# Mutations in a minibinder against a GNAT family N-acetyltransferase

The target was a GNAT family N-acetyltransferase.

Target sequence: MSDSEYPQMKTLETRNCILRPASLDDVEDFFDCYKNKIVVKHLPFSEHKSLEDTRKFIKSFFLNPYKKGKIGHFAIVYKRDNKVIGNMGFNNINPKALEAEIGICINPSYWGHDFATEITKRVIQYGFRELNLNKIIAITYEENQNSTKSLDLLGFKCTGKYIKKIHTGNTVKNVPCYQYELKKQ

Starting binder sequence: MTNEGLFDGTLQVKIKQYPDRVNIAVLDRNGEVAERYTIDDPTDEMRARVDPIAIALLDAYEAQ

Modelled complex:
Amino acid sequence: MSDSEYPQMKTLETRNCILRPASLDDVEDFFDCYKNKIVVKHLPFSEHKSLEDTRKFIKSFFLNPYKKGKIGHFAIVYKRDNKVIGNMGFNNINPKALEAEIGICINPSYWGHDFATEITKRVIQYGFRELNLNKIIAITYEENQNSTKSLDLLGFKCTGKYIKKIHTGNTVKNVPCYQYELKKQ
Amino acid sequence: MTNEGLFDGTLQVKIKQYPDRVNIAVLDRNGEVAERYTIDDPTDEMRARVDPIAIALLDAYEAQ
């Protein structure tokens, strides 16, 4: 029964995964992901220290956009383990330009299984076919060669280099990154 | 690719390098171009310094 509290958030399926709306029931699995420093390395917040940190993150990052009627990020459920192993979705949708930025987080224990490519391909298809987007944007950090390989395989083209000034607590970092774009064919 | 680019209000600087020039655009917190700079006919030495130059321009913009 599809009894979604947030009707704009669909459930998507891949071979190995289900992409569904996140909920507070996912707090332990998201903590398992976001407690890792490598996951938050280039984000403007520190690794989660408690389930409370993760609960606040779920509310602000997933649930608040859902409540505003936005299409945001999905929880990634790995079918074999019935476990949320990360999140994937739209960081921003520009409804006038029909462009959106995508992002993905995979629990480090699940790296090396090509989940990122599989999931990104499905979200790209959803964006172009069902949301009628004209362009999808992904941003990668210069040292993240695995993301670059996945984007190249999916047909993304690099369109620019950026340096972002990221504030995390009292720390300021200037982080080189690249913008990749995929146009609807 | 995790959460990159999600956080509105991030200051950033865009760099595009061409054979005959380097363009540097400082973006405001809305992602709009606030300042533009061009390095014409850059030497290899100038190209190696583009990132620290772009960072300095961004820092100067933030300090205003």

All structures and outcomes described here were predicted by computation, and none was measured.

## Trial 1: Q12V and N30R

Binder Gln12, in the first strand, lay against target Lys164, while loop residue Asn30 had no stable partner. Predicted affinity increased, and both mutations entered the parent sequence. Val12 touched target Tyr162 as well as Lys164, and binder Met1 gained contacts with target Ile102, Thr120 and Ser147. Arg30 stayed off the interface, so the nonpolar, strand-favoring valine was the likelier contributor, though it was not tested alone.

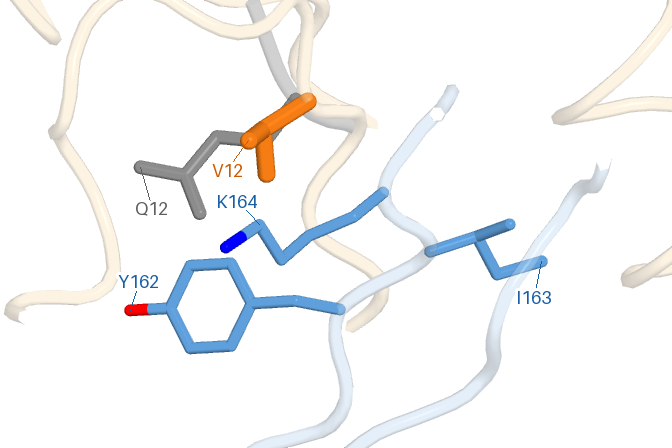
Q12V beside target Tyr162, Ile163 and Lys164, with the old side chain gray, the new one orange and target residues blue. Only one of the repeated predictions is pictured each time, with dashes for its possible hydrogen bonds; the text follows the consensus of the predictions, so the two can differ.

## Trial 2: L11G and E62Y

Binder Leu11 made a backbone hydrogen bond to target Lys165, and helical Glu62 formed a salt bridge with that lysine and a hydrogen bond to target His167. The variant ranked far lower. Gly11 kept the backbone bond, but Tyr62 found no partner. Losing the charge pair and loosening the loop may both have hurt.

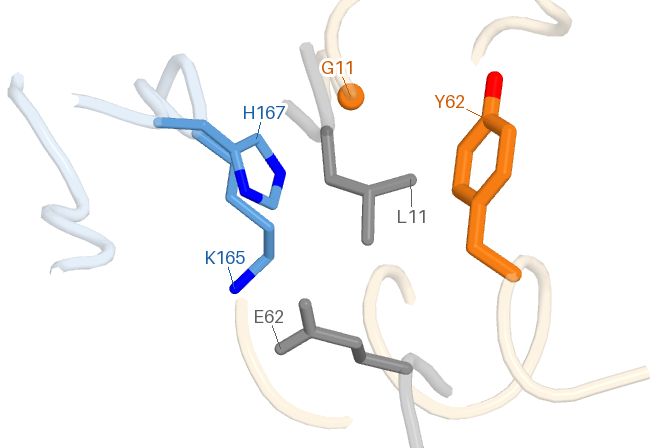
L11G and E62Y with target Lys165 and His167.

## Trial 3: L6T, V13T and E62D

In the binder's N-terminal loop, Leu6 touched target Ile139, Tyr162 and Lys164. Val13 paired with target Ile163, and Glu62 held target Lys165 and His167. The calculation strongly disfavored the mutations. The binder shifted, Thr6 disengaged, Thr13 kept only its backbone bond, and Asp62 kept only the salt bridge. Reduced nonpolar contact was a plausible cause.

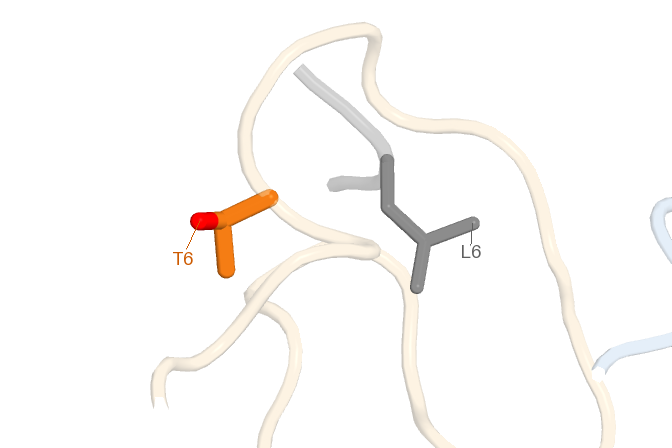
L6T, with the old binder laid onto the new pose and no target residue near enough to draw.

## Trial 4: L6F, L58I and E62W

Binder Leu6 rested near target Ile139, while helical Leu58 and Glu62 both met target Lys165. Predicted affinity decreased. In an altered pose, Phe6 reached a largely aromatic target patch including Tyr34, Leu43 and Phe61, but Ile58 and Trp62 only grazed the target. The new packing apparently did not repay the weaker helix contacts.

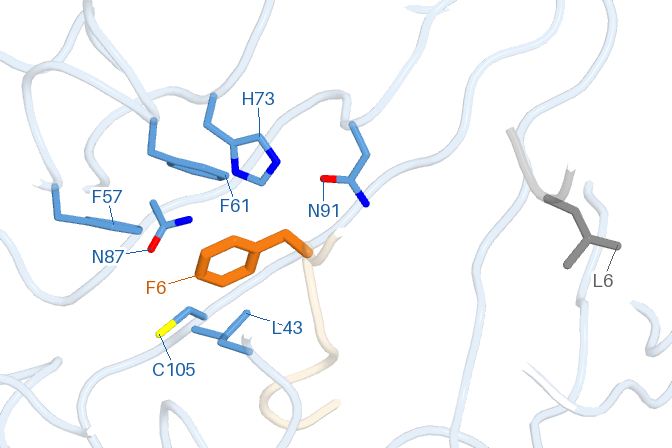
L6F near target Leu43, Phe61 and His73, with the old binder laid onto the new pose.

## Trial 5: N3D and K14P

Binder Asn3 hydrogen-bonded to target Tyr34 and Asn87, and Lys14 leaned on target Tyr162. The pair was predicted to destabilize the complex greatly. No reliable binding geometry emerged, so contacts could not explain the result. Proline lacks a backbone NH and may have distorted the first strand.

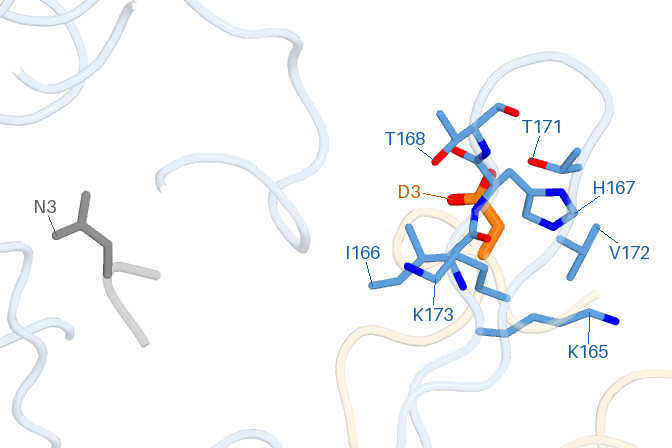
N3D, with the variant laid onto the earlier pose near target Lys165, His167 and Thr168.

## Trial 6: L6A, L11I, I15K and D51E

Binder Leu6 contacted target Ile139, and Leu11 bonded to the backbone of target Lys165. Ile15 and Asp51 both covered target Ile163, with Asp51 also forming a salt bridge to target Lys161. This combination ranked far below the parent sequence and could not be placed with confidence. Putting a lysine beside target Lys161 was one possible liability.

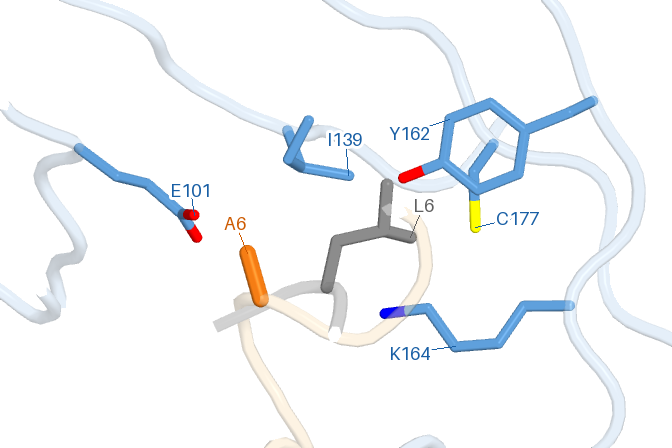
L6A with target Glu101, Ile139, Tyr162 and Lys164.

## Trial 7: K14I, L58I and D59N

Binder Lys14 touched target Tyr162, while Leu58 packed against target Lys165 and Asp59 paired with its charge. Predicted affinity decreased sharply. Ile14 preserved the tyrosine contact, but Ile58 hardly reached the lysine and Asn59 offered it only a neutral hydrogen bond. A weaker hold on target Lys165 probably mattered.

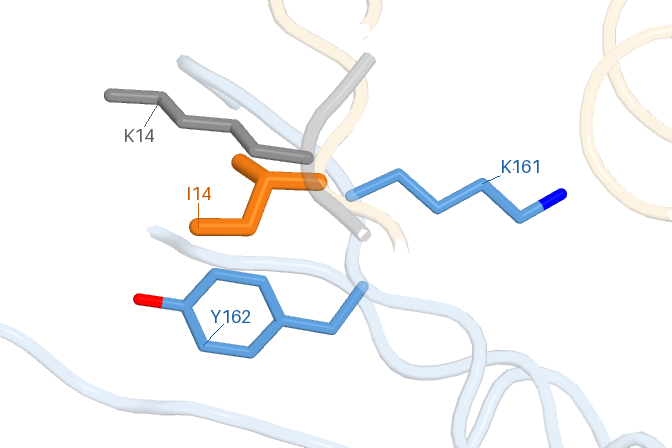
K14I beside target Lys161 and Tyr162.

## Trial 8: F7G, K16L and L58I

Binder Phe7 and Lys16 only brushed target Tyr162 and Thr159, respectively, and Leu58 lay against target Lys165. The variant was heavily disfavored by the calculation. The pose moved, none of the new residues packed firmly, and binder Met1 left target Ile102, Ile104 and Thr120. Isoleucine again made poorer contact at position 58, perhaps because it branches close to the backbone.

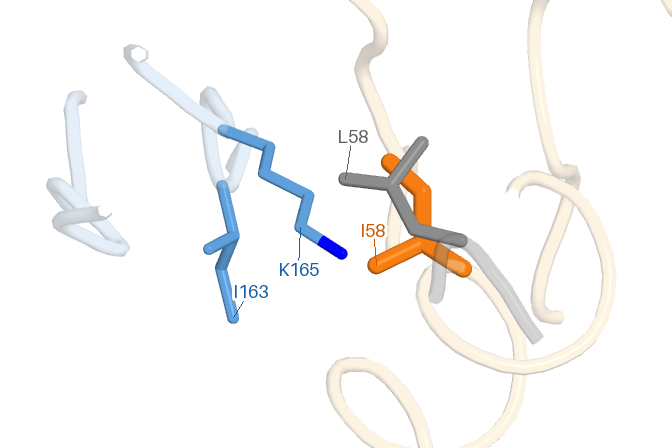
L58I with target Ile163 and Lys165.

## Trial 9: N3D, V13I and L58M

Binder Asn3 bonded to target Tyr34 and Asn87, Val13 met target Ile163, and Leu58 met target Lys165. The resulting design ranked much lower. Met58 retained its contact, but Asp3 had no lasting partner and Ile13 kept only its backbone bond. Binder Met1 again withdrew from the pocket around target Ile104. These losses, with nothing gained in exchange, likely explained the drop.

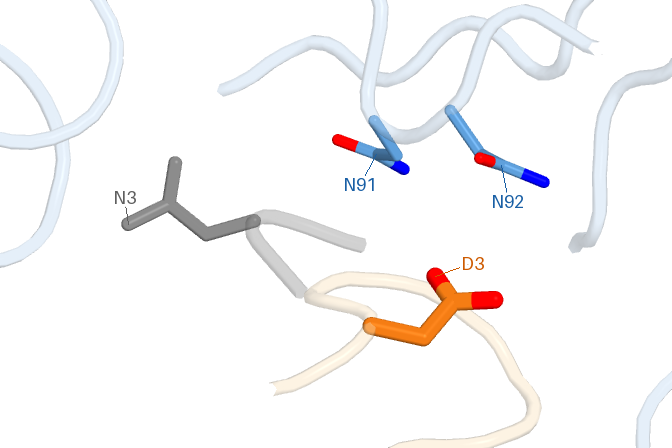
N3D near target Asn91 and Asn92, with the old binder laid onto the new pose.

## Trial 10: N3G, D8E and K16Y

Binder Asn3 held target Tyr34 and Asn87, loop residue Asp8 formed a salt bridge with target Lys164, and Lys16 skimmed target Thr159. The mutations were predicted to destabilize the complex. The binder repositioned, leaving Gly3 in faint contact and Glu8 and Tyr16 unengaged. Lost polar contacts may have been responsible, since even the retained charge at position 8 did not preserve the salt bridge.

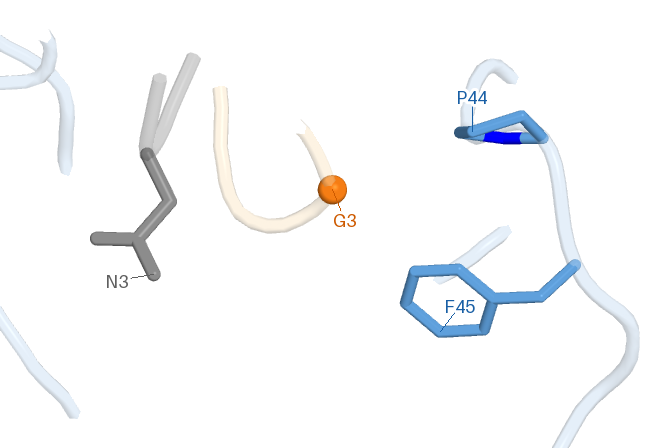
N3G near target Pro44 and Phe45, with the old binder laid onto the new pose.

## Trial 11: G5I, L6Y, L27N and I55F

Binder Gly5 lay lightly against target Asn91, Leu6 touched target Ile139, second-strand Leu27 grazed target Tyr162, and helical Ile55 covered target Ile163 and Asn174. A large decrease in predicted affinity followed. The model gave no dependable pose, so crowding by the larger side chains remained only a guess.

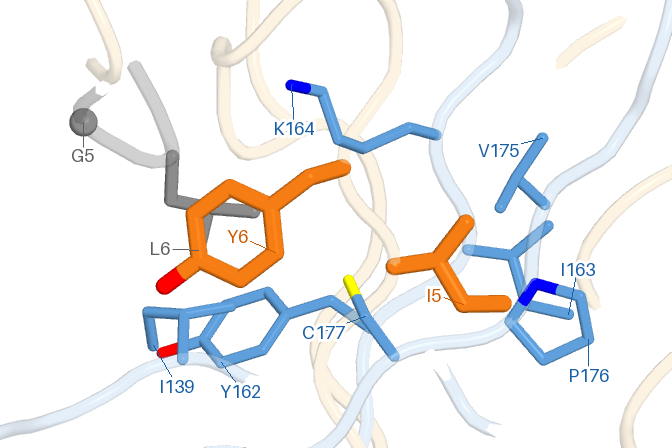
L6Y and G5I, with the variant laid onto the earlier pose near target Ile139, Tyr162 and Lys164.

## Trial 12: T2Y, N3D, E4L and L6Q

In the binder's N-terminal loop, Thr2 and Leu6 both touched target Ile139, Asn3 bonded to target Tyr34 and Asn87, and Glu4 met target Pro44 and Asn91. The calculation favored this set, and it was carried into the parent sequence.

The loop settled into a different arrangement. Tyr2 replaced Met1 in the pocket lined by target Ile102, Ile104, Ala138 and Leu151, and hydrogen-bonded to target Thr120. Asp3 bonded to target Ile139 and Tyr141 and formed a salt bridge with target Lys164, despite the nearby negative charge of target Glu101. Leu4 covered target Tyr34, Leu43 and Phe61, while Gln6 was free.

A ring with a polar tip plausibly suited the mostly nonpolar pocket, as leucine did the aromatic patch. N3D had appeared in disfavored variants, so its value probably depended on the accompanying mutations.

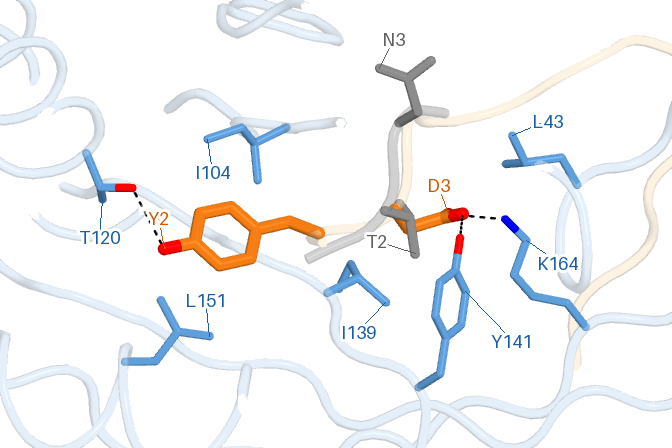
T2Y and N3D with target Ile104, Thr120, Tyr141 and Lys164.

## Trial 13: L4A, K16E and I55A

Binder Leu4 occupied the aromatic patch, Lys16 scarcely reached target Thr159, and Ile55 sat on target Ile163 and Asn174. The variant ranked far lower. Ala4 retained only target Leu43, Ala55 made marginal contact, and Glu16 had no partner. Trimming the hydrophobic side chains most likely left both surfaces poorly covered.

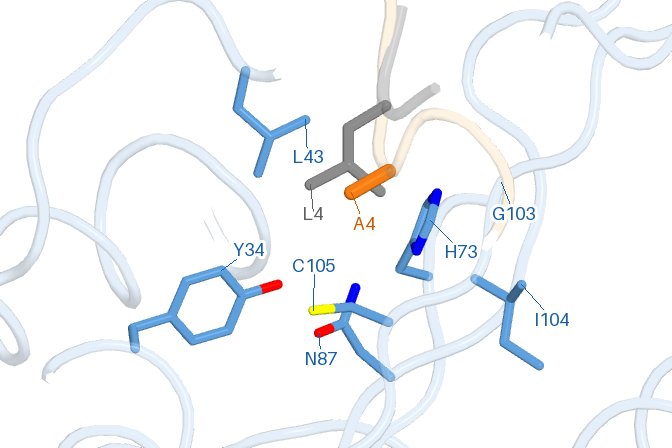
L4A with target Tyr34, Leu43, Gly103 and Ile104.

## Trial 14: F7N, T10V and E32R

Among these binder loop residues, Phe7 lay on target Pro44, Phe45 and Phe61, Thr10 touched target Lys164, and Glu32 was unengaged. Predicted affinity increased, and the variant became the parent sequence. Asn7 hydrogen-bonded to target Lys164, Val10 packed against it, and Arg32 remained free. Binder Gln6 took over target Pro44 and Phe61, which may have offset the loss of the ring.

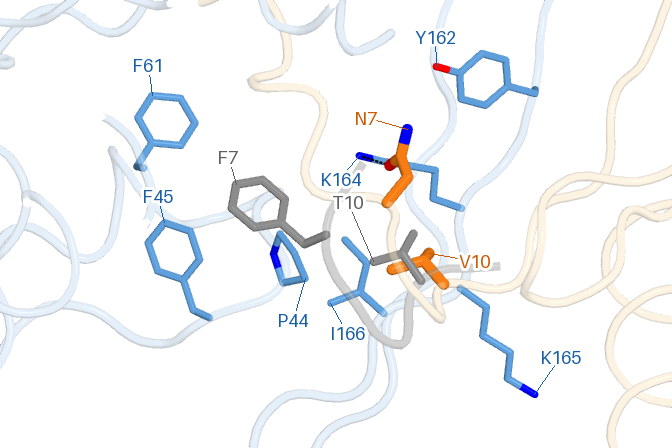
F7N and T10V with target Pro44, Phe45, Phe61 and Lys164.

## Trial 15: L4Y and L58Y

Binder Leu4 contacted target Tyr34, Leu43 and Phe61, and Leu58 flanked target Lys165. The pair was predicted to destabilize the complex severely. Tyr58 kept its contact, but the pose changed as Tyr4 entered the pocket and binder Tyr2 lost contacts there. The tyrosines seemingly competed for the same site, pulling the loop out of register.

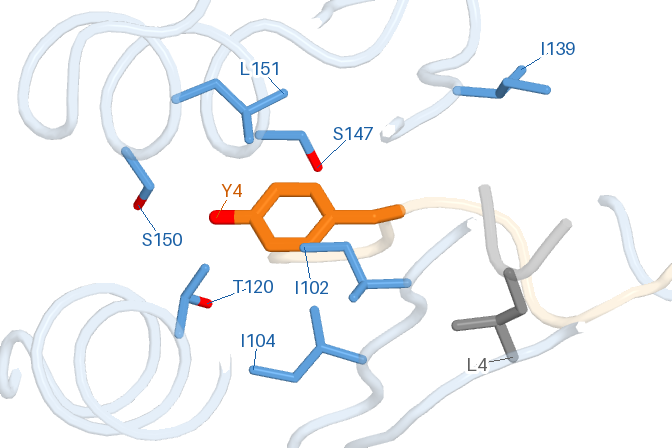
L4Y with target Ile102, Ile104, Thr120 and Leu151, with the old binder laid onto the new pose.

## Trial 16: L11F and I15E

Binder Leu11 and Ile15 made backbone bonds to target Lys165 and Lys161, respectively, and Ile15 also packed against target Lys161 and Ile163. The design ranked lower. Both backbone bonds survived and Phe11 reached target His167, but Glu15 lost the packing and binder Asn7 lost its hydrogen bond. Nonpolar contact at position 15 appeared more useful than an acid near the target lysine.

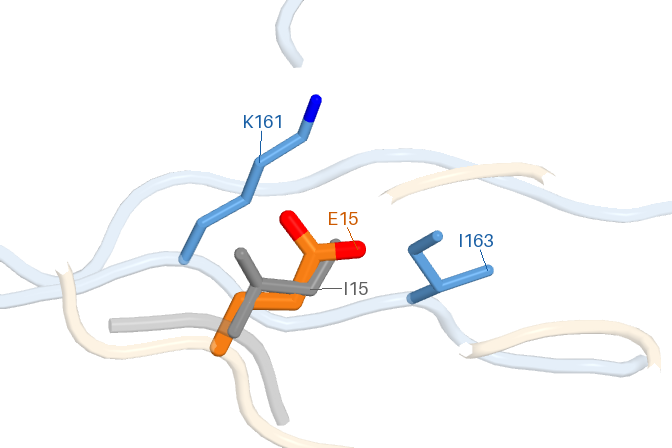
I15E beside target Lys161 and Ile163.

## The resulting design

The best design came from trial 14 and ranked far higher than the start. It carried T2Y, N3D, E4L, L6Q, F7N, T10V, Q12V, N30R and E32R, and its interface was predicted with confidence.

Final binder sequence: MYDLGQNDGVLVVKIKQYPDRVNIAVLDRRGRVAERYTIDDPTDEMRARVDPIAIALLDAYEAQ

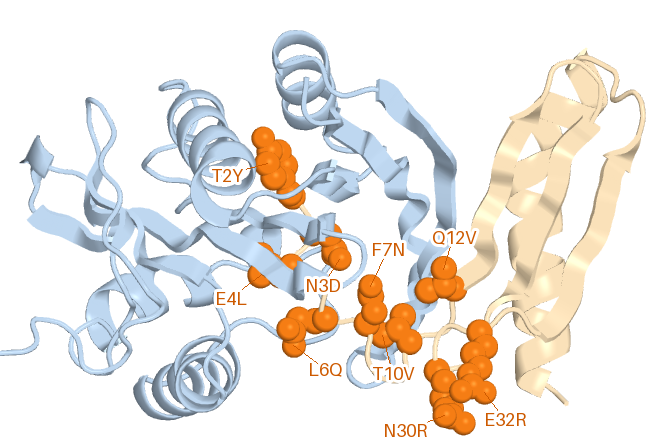
The final complex, with the target pale blue, the binder pale orange and side chains that differ from the start as orange spheres.

## What the predictions favored

Mutations were always tested in groups, so preferences at single positions were inferences. In the binder's N-terminal loop, the predictions favored tyrosine at position 2 for the pocket by target Thr120, aspartate at 3 for target Tyr141 and Lys164, and leucine at 4 for the aromatic patch, all adopted together. Polar side chains then suited positions 6 and 7.

Binder residues 11 to 15 paired backbone to backbone with target Lys161 to Lys165, with branched nonpolar side chains favored at binder positions 12, 13 and 15. The binder helix contributed aliphatic packing from Ile55 and Leu58, and acids at 51, 59 and 62 for target Lys161 and Lys165.

The calculation disfavored variants with alanine or tyrosine at binder position 4, proline in the first strand, a charge at 15, a much smaller or larger residue at 55, or neutral replacements for the acids at 59 and 62.